The target is an SMP-30/Gluconolactonase/LRE-like region domain-containing protein from Clonostachys.

Target sequence: MRFTSFTHMISLAALARVQAKPFPQDGDLNLPTHTVASVNQAGSWLENLAVRPNGDLLVTMMVPDSTLYHVQSPGSANAQLVPLYKFPNATGLVGITELGNDRFAVNMHNFSSFVTPVADTGAVWEISFSNTHKDDFTARKVTVIKGAGFLNGMTPFTTKNNKSPKCKAETSLIVADSYAGVIRRVDLSTGTYETILDAPELKPGADSPFGVNGVHVRGDHLYFTNTALRALYRIAIDSSGFPLKNAAVEVLLSLPDIAIIDDFAFDKKGNIWAAASSNNTVLVIYKNGGSKEYSTYKSAAGEITSLALGGVTATAFGKGGDSHTLFASTSGASAFPVNGTATEPGKVVAVDLSSVL

Starting minibinder sequence: MELSDLELAKILLGFGQFDFKAENYKELLKEAKEDKNTRRFIYMKINNNPQIKKRYEEFKKKHPDLDPDESLIKMLEEFVELIEEAEK

The predicted pose of the binder on its target:
Amino acid sequence: MRFTSFTHMISLAALARVQAKPFPQDGDLNLPTHTVASVNQAGSWLENLAVRPNGDLLVTMMVPDSTLYHVQSPGSANAQLVPLYKFPNATGLVGITELGNDRFAVNMHNFSSFVTPVADTGAVWEISFSNTHKDDFTARKVTVIKGAGFLNGMTPFTTKNNKSPKCKAETSLIVADSYAGVIRRVDLSTGTYETILDAPELKPGADSPFGVNGVHVRGDHLYFTNTALRALYRIAIDSSGFPLKNAAVEVLLSLPDIAIIDDFAFDKKGNIWAAASSNNTVLVIYKNGGSKEYSTYKSAAGEITSLALGGVTATAFGKGGDSHTLFASTSGASAFPVNGTATEPGKVVAVDLSSVL
Amino acid sequence: MELSDLELAKILLGFGQFDFKAENYKELLKEAKEDKNTRRFIYMKINNNPQIKKRYEEFKKKHPDLDPDESLIKMLEEFVELIEEAEK
Repeated sequence: MRFTSFTHMISLAALARVQAKPFPQDGDLNLPTHTVASVNQAGSWLENLAVRPNGDLLVTMMVPDSTLYHVQSPGSANAQLVPLYKFPNATGLVGITELGNDRFAVNMHNFSSFVTPVADTGAVWEISFSNTHKDDFTARKVTVIKGAGFLNGMTPFTTKNNKSPKCKAETSLIVADSYAGVIRRVDLSTGTYETILDAPELKPGADSPFGVNGVHVRGDHLYFTNTALRALYRIAIDSSGFPLKNAAVEVLLSLPDIAIIDDFAFDKKGNIWAAASSNNTVLVIYKNGGSKEYSTYKSAAGEITSLALGGVTATAFGKGGDSHTLFASTSGASAFPVNGTATEPGKVVAVDLSSVL
Repeated sequence: MELSDLELAKILLGFGQFDFKAENYKELLKEAKEDKNTRRFIYMKINNNPQIKKRYEEFKKKHPDLDPDESLIKMLEEFVELIEEAEK
């Protein structure tokens, strides 16, 4: 009988390599998490968040009312969700984005007895802090978008070219409309608005009313998720933030097992950290991890059977002393209860990035 | 753990702003009859809750003459009735 030299080598060297230090075979990072602060109300839903220059958080509540929360020093043991402002004539906040200089845009609706926006109540407001060491702010209504279906993810685009008569340093807002399945643009200074992208990749589906959800600009592209279509996309944009005339929407990643892909954030290397709300997980989607950009991902934190990131909705990177932290907002799994029954109030969660930064 | 039809009704028809009173669920039922996006949202909840999905599939088998939207609405009507009876 002849042992293959391979079998003998496997029993000592190959088995030792396998037994002593086999590489992990799953894609999960299992990053540590902890609760930063929680809303003290069952059924509450925190939809989005942004980080102030001083490191504090602003967190939008969609259910049960239109409260914008402030979290001072979110890295501290004493962090709390403190009501900052309740918007008039709205019942829920949705998207928030940083405009620069401690200014923020927030969108909202008056919702009926279910998650159904009342017609012509989709509004965009600006919140401006006067001092980065204090919480004094002003609020102004920028516009009401007539015909808005469900305003959702939002990101700024600022032009710096002053060589054109219309090219002052102007900021516009790029806003996902999840029910209409379009991307809208709002001029921050005038409040005028228009549809800038209307494509099949933005539309809702038979099993979800939410089409396009998260939107962000990086480089010369507009990136977005579609919840119903379960995918990440991008499209090339010009120097004014409009889709290029002949650009096609590019499918970056199909996520068929994720019923609700929600908002996301870019890290400094260009990787995407996305809220997989239905799966109670945060994904990391690698800029350079596969045969093309953004074609591979891992589960970074959370799991479908846990409320630790229960119904996670959005992510944002900490600043200053929290530069190793990804903050996330949650719905407490209120749409898709854990194990069919378990929910909790909306909260802010810290994901510890120390092992991967 | 197997949930009762009343418990499934409260999970399916419950969402943040709703308390568990029958008049609130009647308004949701009216919206589901009138609005495609409301039905899409409810289907999303069904398809991502195994016990509710099982109950809905069983309901469709008992009513093979109804299309999916008709089956959904009929099941929601029965669920609202369960909640109304529980409030008495």

All structures and effects described here are computed predictions, and none has been checked in the laboratory.

## Candidate 1: F41→M

In the starting design, the binder's F41 sits in helix 3 and rests against the target's F114, P209 and F210. Replacing it with methionine is predicted to be harmless, though no improvement.

M41 keeps the target's P209 and F210 but loses F114. The binder shifts, so that its F18 also leaves target F114 and its N48 gains a hydrogen bond to target R230. A flexible, nonpolar side chain can probably stand in for much of the ring. The starting design remains the current lead.

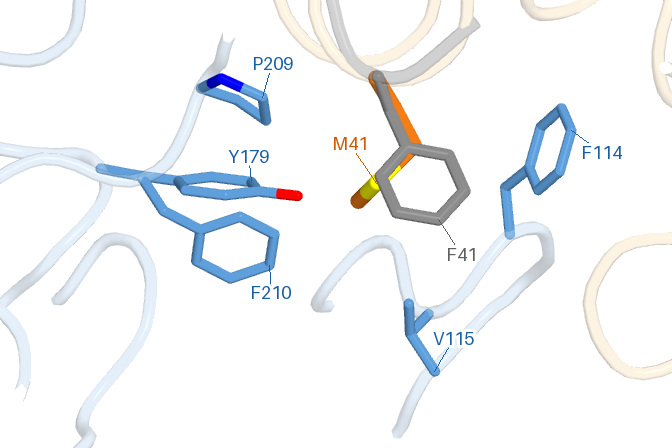
F41→M beside the target's F114, P209 and F210, with the old side chain in gray, the new one in orange and target residues in blue. In every panel, a dashed line is a polar contact in that particular model; the text follows the consensus of the predictions, so the two can differ.

## Candidate 2: F41→D

The same phenylalanine, lying against the target's F114, P209 and F210, now becomes aspartate. This candidate ranks far worse than the current lead.

No reliable bound arrangement emerges, so the new contacts are unknown. The likely problem is that a short, charged side chain would have to shed water among nonpolar rings, with nothing to compensate its charge.

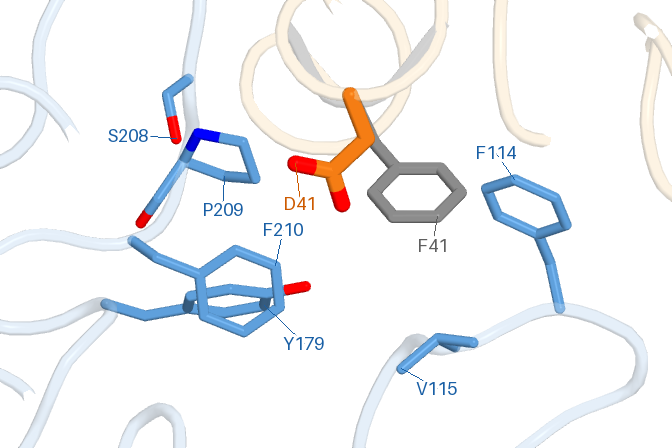
F41→D, laid onto the earlier design's pose, near the target's F114, P209 and F210.

## Candidate 3: Q17→Y

Q17, in a binder loop, only grazes the target's V63 and F114. With tyrosine in its place, the design ranks about the same, and the edit is not kept.

Y17 makes similarly faint contact with target G43, and the binder shifts, separating its F18 from target F114. The position seems too peripheral for a larger ring to add much.

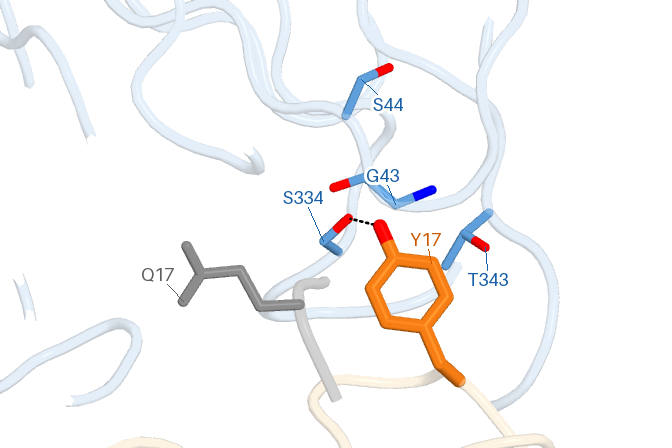
Q17→Y near the target's G43, S44 and T343, with the old binder laid onto the new pose.

## Candidate 4: N37→I

The binder's N37, in helix 3, lies against the target's Y179 and P209. Isoleucine here is predicted to destabilize the complex, so the current lead stands.

I37 touches the same residues, but the binder moves. Its R40 loses target S208, its M44 loses target I260 and its F18 loses target F114, while its D35 gains a hydrogen bond to target T116. Ring-shaped neighbors might seem to invite a hydrophobic residue, but the branched side chain may fit less well than asparagine and unseat the helix.

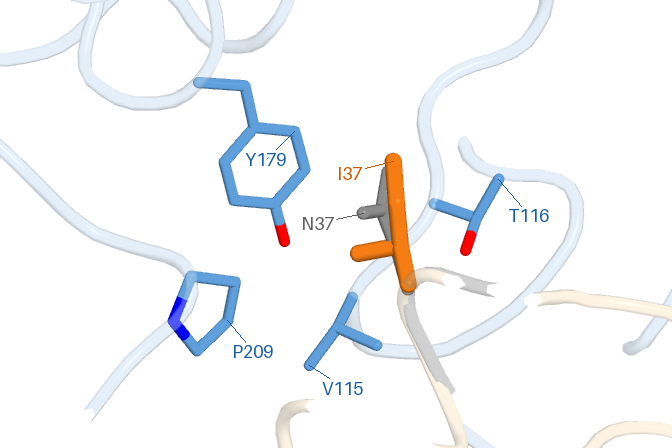
N37→I near the target's T116, Y179 and P209, with the old binder laid onto the new pose.

## Candidate 5: T38→E + N48→L

Both edits fall in binder helix 3. T38 touches target F114 and hydrogen-bonds to target T116, while N48 leans on target F336. The pair ranks worse than the current lead and is dropped.

In a shifted pose, E38 hydrogen-bonds to the target's S113 and T116 and touches its V115, and L48 stays on target F336. Neither E38 nor the binder's F18 rests on target F114. The contacts do not clearly explain the decline, and neither edit can be blamed alone. An added hydrogen bond is evidently no guarantee of a better design.

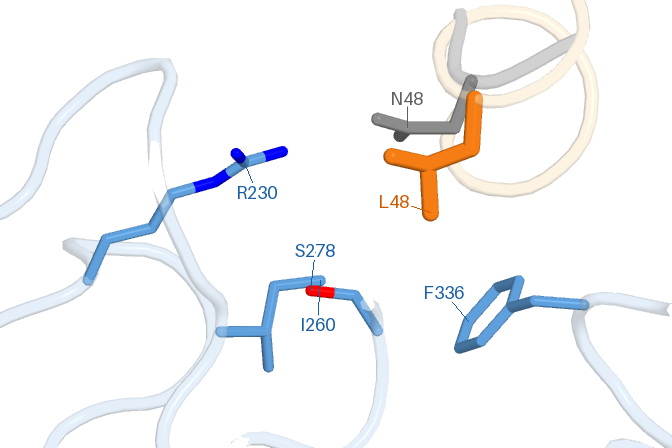
N48→L near the target's R230, I260 and F336, with the old binder laid onto the new pose.

## Candidate 6: P68→R

P68, in binder helix 5, has no consistent contact with the target. Changing it to arginine is predicted to stabilize the complex, and this candidate becomes the current lead.

R68 forms a salt bridge with target D207. As the binder resettles, its M44 gains target F210. The long, positive side chain probably helps by reaching an acidic group that proline cannot, although removing proline may also relax the helix. Binder F18 again leaves target F114, so that loss is a poor explanation for the earlier setbacks.

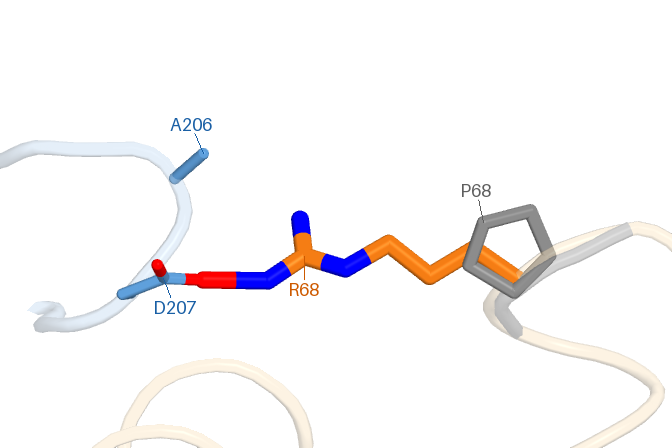
P68→R near the target's A206 and D207, with the old binder laid onto the new pose.

## Candidate 7: F41→I

In the current lead, binder F41 is surrounded by the target's F114, V115, P209 and F210. Substituting isoleucine is predicted to be harmful, and phenylalanine stays.

I41 retains only target P209. Nearby, binder M44 loses the target's S208 and F210, and binder K45 loses target A335. Hydrophobicity alone appears insufficient. Methionine, tolerated in the starting design, is long and flexible, whereas isoleucine branches close to the backbone and probably lacks the reach.

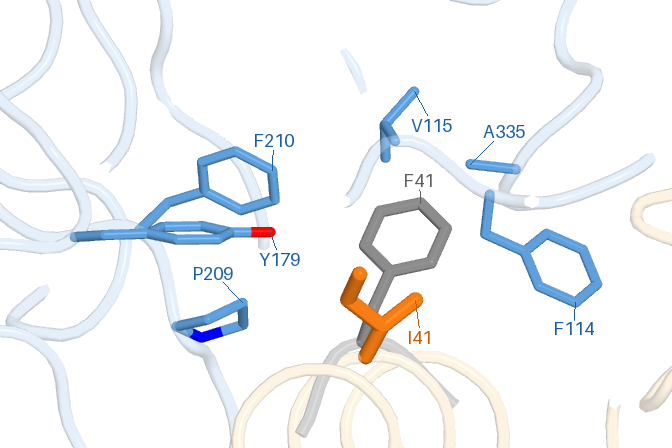
F41→I among the target's F114, V115, P209 and F210.

## Candidate 8: N37→L

Binder N37, still resting on the target's Y179 and P209, is changed to leucine. The result ranks far worse than the current lead and is set aside.

L37 holds target Y179 but loses target P209, the pose shifts, and binder K45 parts from target A335. These changes hardly account for the size of the drop. Together with the isoleucine result, however, they suggest that this site suits a compact polar amide better than a branched hydrocarbon.

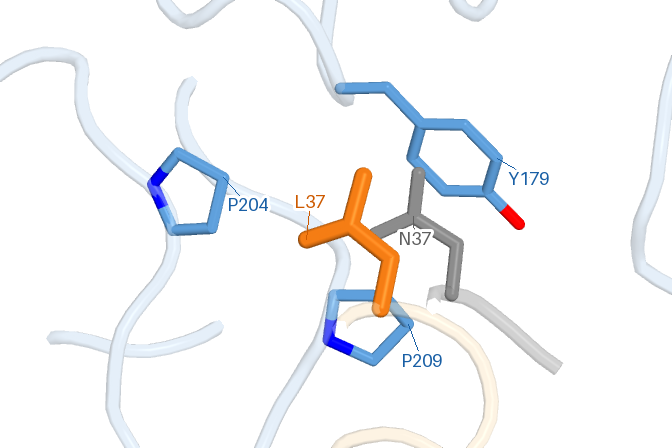
N37→L beside the target's Y179, P204 and P209.

## Candidate 9: L3→Y

L3, in the loop at the binder's N-terminus, touches target T341. Tyrosine leaves the ranking essentially unchanged and is not carried forward.

Y3 trades that contact for a hydrogen bond to the backbone of target N339. With the accompanying shift, binder I11 moves from the target's P337 to its G340, binder T38 loses its hydrogen bond to target T116, and binder M44 leaves target F210. The gains and losses plausibly cancel.

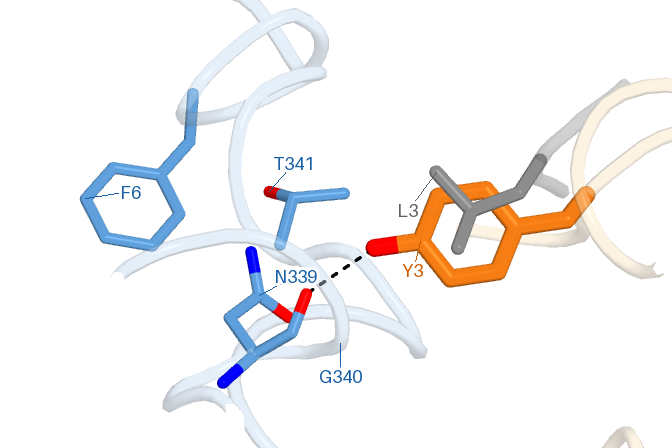
L3→Y near the target's N339, G340 and T341.

## Candidate 10: R40→Y

R40, in binder helix 3, hydrogen-bonds to the backbone of target G205 and lies along the target's S208 and P209. Tyrosine at this position is predicted to destabilize the complex, so arginine is retained.

Y40 touches the target's A206 and P209 but makes no such hydrogen bond. The binder also shifts, its F15 gaining target S334 and its I11 losing target P337. Arginine can follow a loop with its flexible stem while donating a hydrogen bond from its tip, a combination that the rigid ring probably cannot match here.

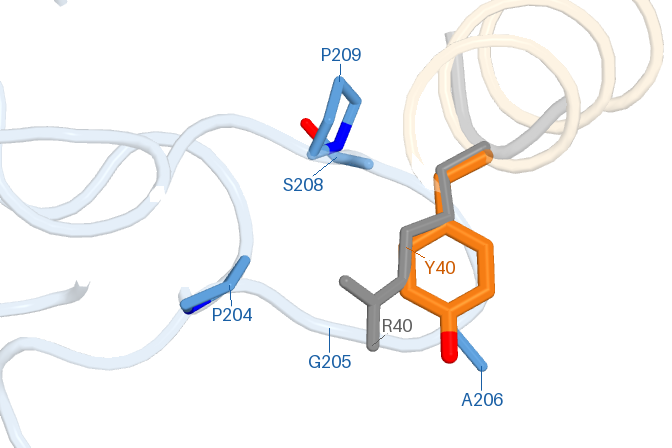
R40→Y beside the target's G205, A206, S208 and P209.

## Candidate 11: N24→E + N49→H

N24, in binder helix 2, makes no lasting contact with the target, and N49, in the loop after helix 3, just brushes target G340. Together the edits are predicted to be helpful, and both join R68 in the current lead.

E24 still has no regular target partner. H49 settles against target G340 and hydrogen-bonds to its backbone, which glycine leaves accessible for lack of a side chain. That is a plausible source of the gain, but E24 could act through helix stability or overall charge, and neither edit is tested alone.

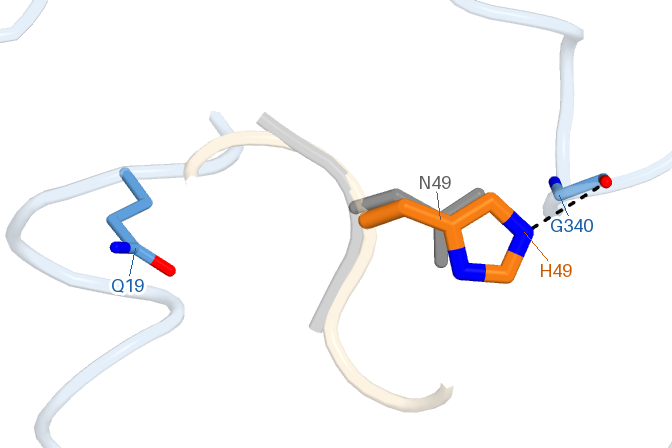
N49→H near the target's Q19 and G340.

## Candidate 12: N47→Y + P50→M

N47, in binder helix 3, hydrogen-bonds to target D207, while P50, in helix 4, has no persistent target contact. This candidate ranks level with the current lead, and neither edit is kept.

Y47 rests against target D207 without the hydrogen bond, and M50 reaches target V18. New packing may offset the lost polar interaction, or both edits may simply matter little.

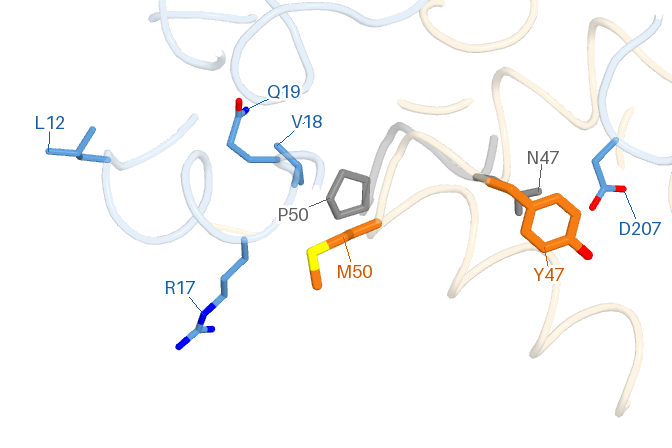
N47→Y + P50→M with the target's V18, Q19 and D207.

## Candidate 13: F18→Y + K45→L

The binder's loop residue F18 now touches target T343, and its K45, in helix 3, touches target A335. The combined change is predicted to be harmless but brings no advantage, leaving the current lead in place.

Y18 instead hydrogen-bonds to the backbone of target T341, and L45 spans the target's A335 and F336. Leucine can presumably do the job of lysine's nonpolar stem, although the pairing could hide opposing effects.

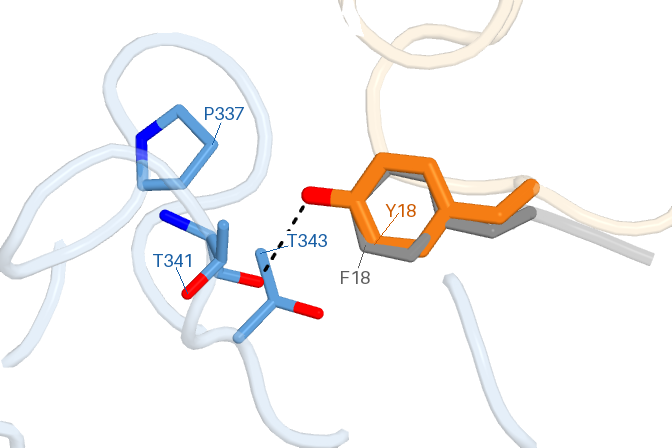
F18→Y near the target's P337, T341 and T343.

## The final design

The best design overall is candidate 11, which carries N24→E + N49→H + P68→R. It ranks far better than the start, and its interface is predicted with confidence.

Final sequence: MELSDLELAKILLGFGQFDFKAEEYKELLKEAKEDKNTRRFIYMKINNHPQIKKRYEEFKKKHPDLDRDESLIKMLEEFVELIEEAEK

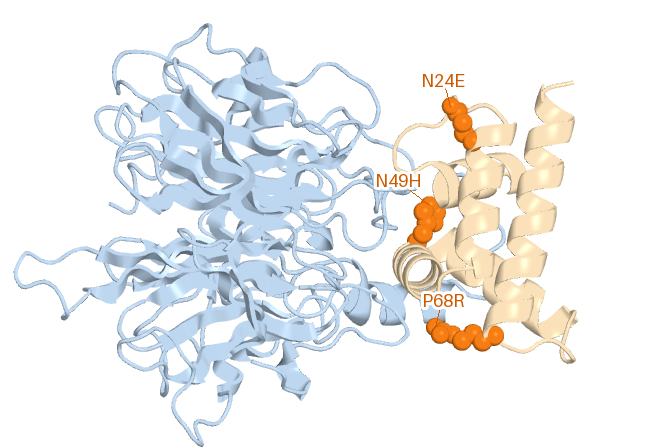
The whole final complex, with the target in pale blue, the binder in pale orange and the side chains that differ from the start as orange spheres.

## What this target wants from a binder

The predictions favor a binder that lays helix 3 across the target's loops. Binder position 41 needs a nonpolar side chain with reach, such as phenylalanine against the target's F114, V115, P209 and F210; methionine is tolerated in the starting design. Binder M44, never varied here, extends this core to the target's I260 and F336.

Around the core, the predictions favor well-placed polar groups on the binder: asparagine at 37 against target Y179 and P209, arginine at 40 for the backbone of target G205, and arginine at 68 for target D207. Histidine at 49, beside target G340, is favored in combination with glutamate at 24.

The edits to avoid are aspartate or isoleucine at 41, branched hydrophobic residues at 37, tyrosine at 40, and the pair T38→E + N48→L. Those tried at binder positions 3, 17, 18, 45, 47 and 50, some only in pairs, rearrange contacts with little predicted effect.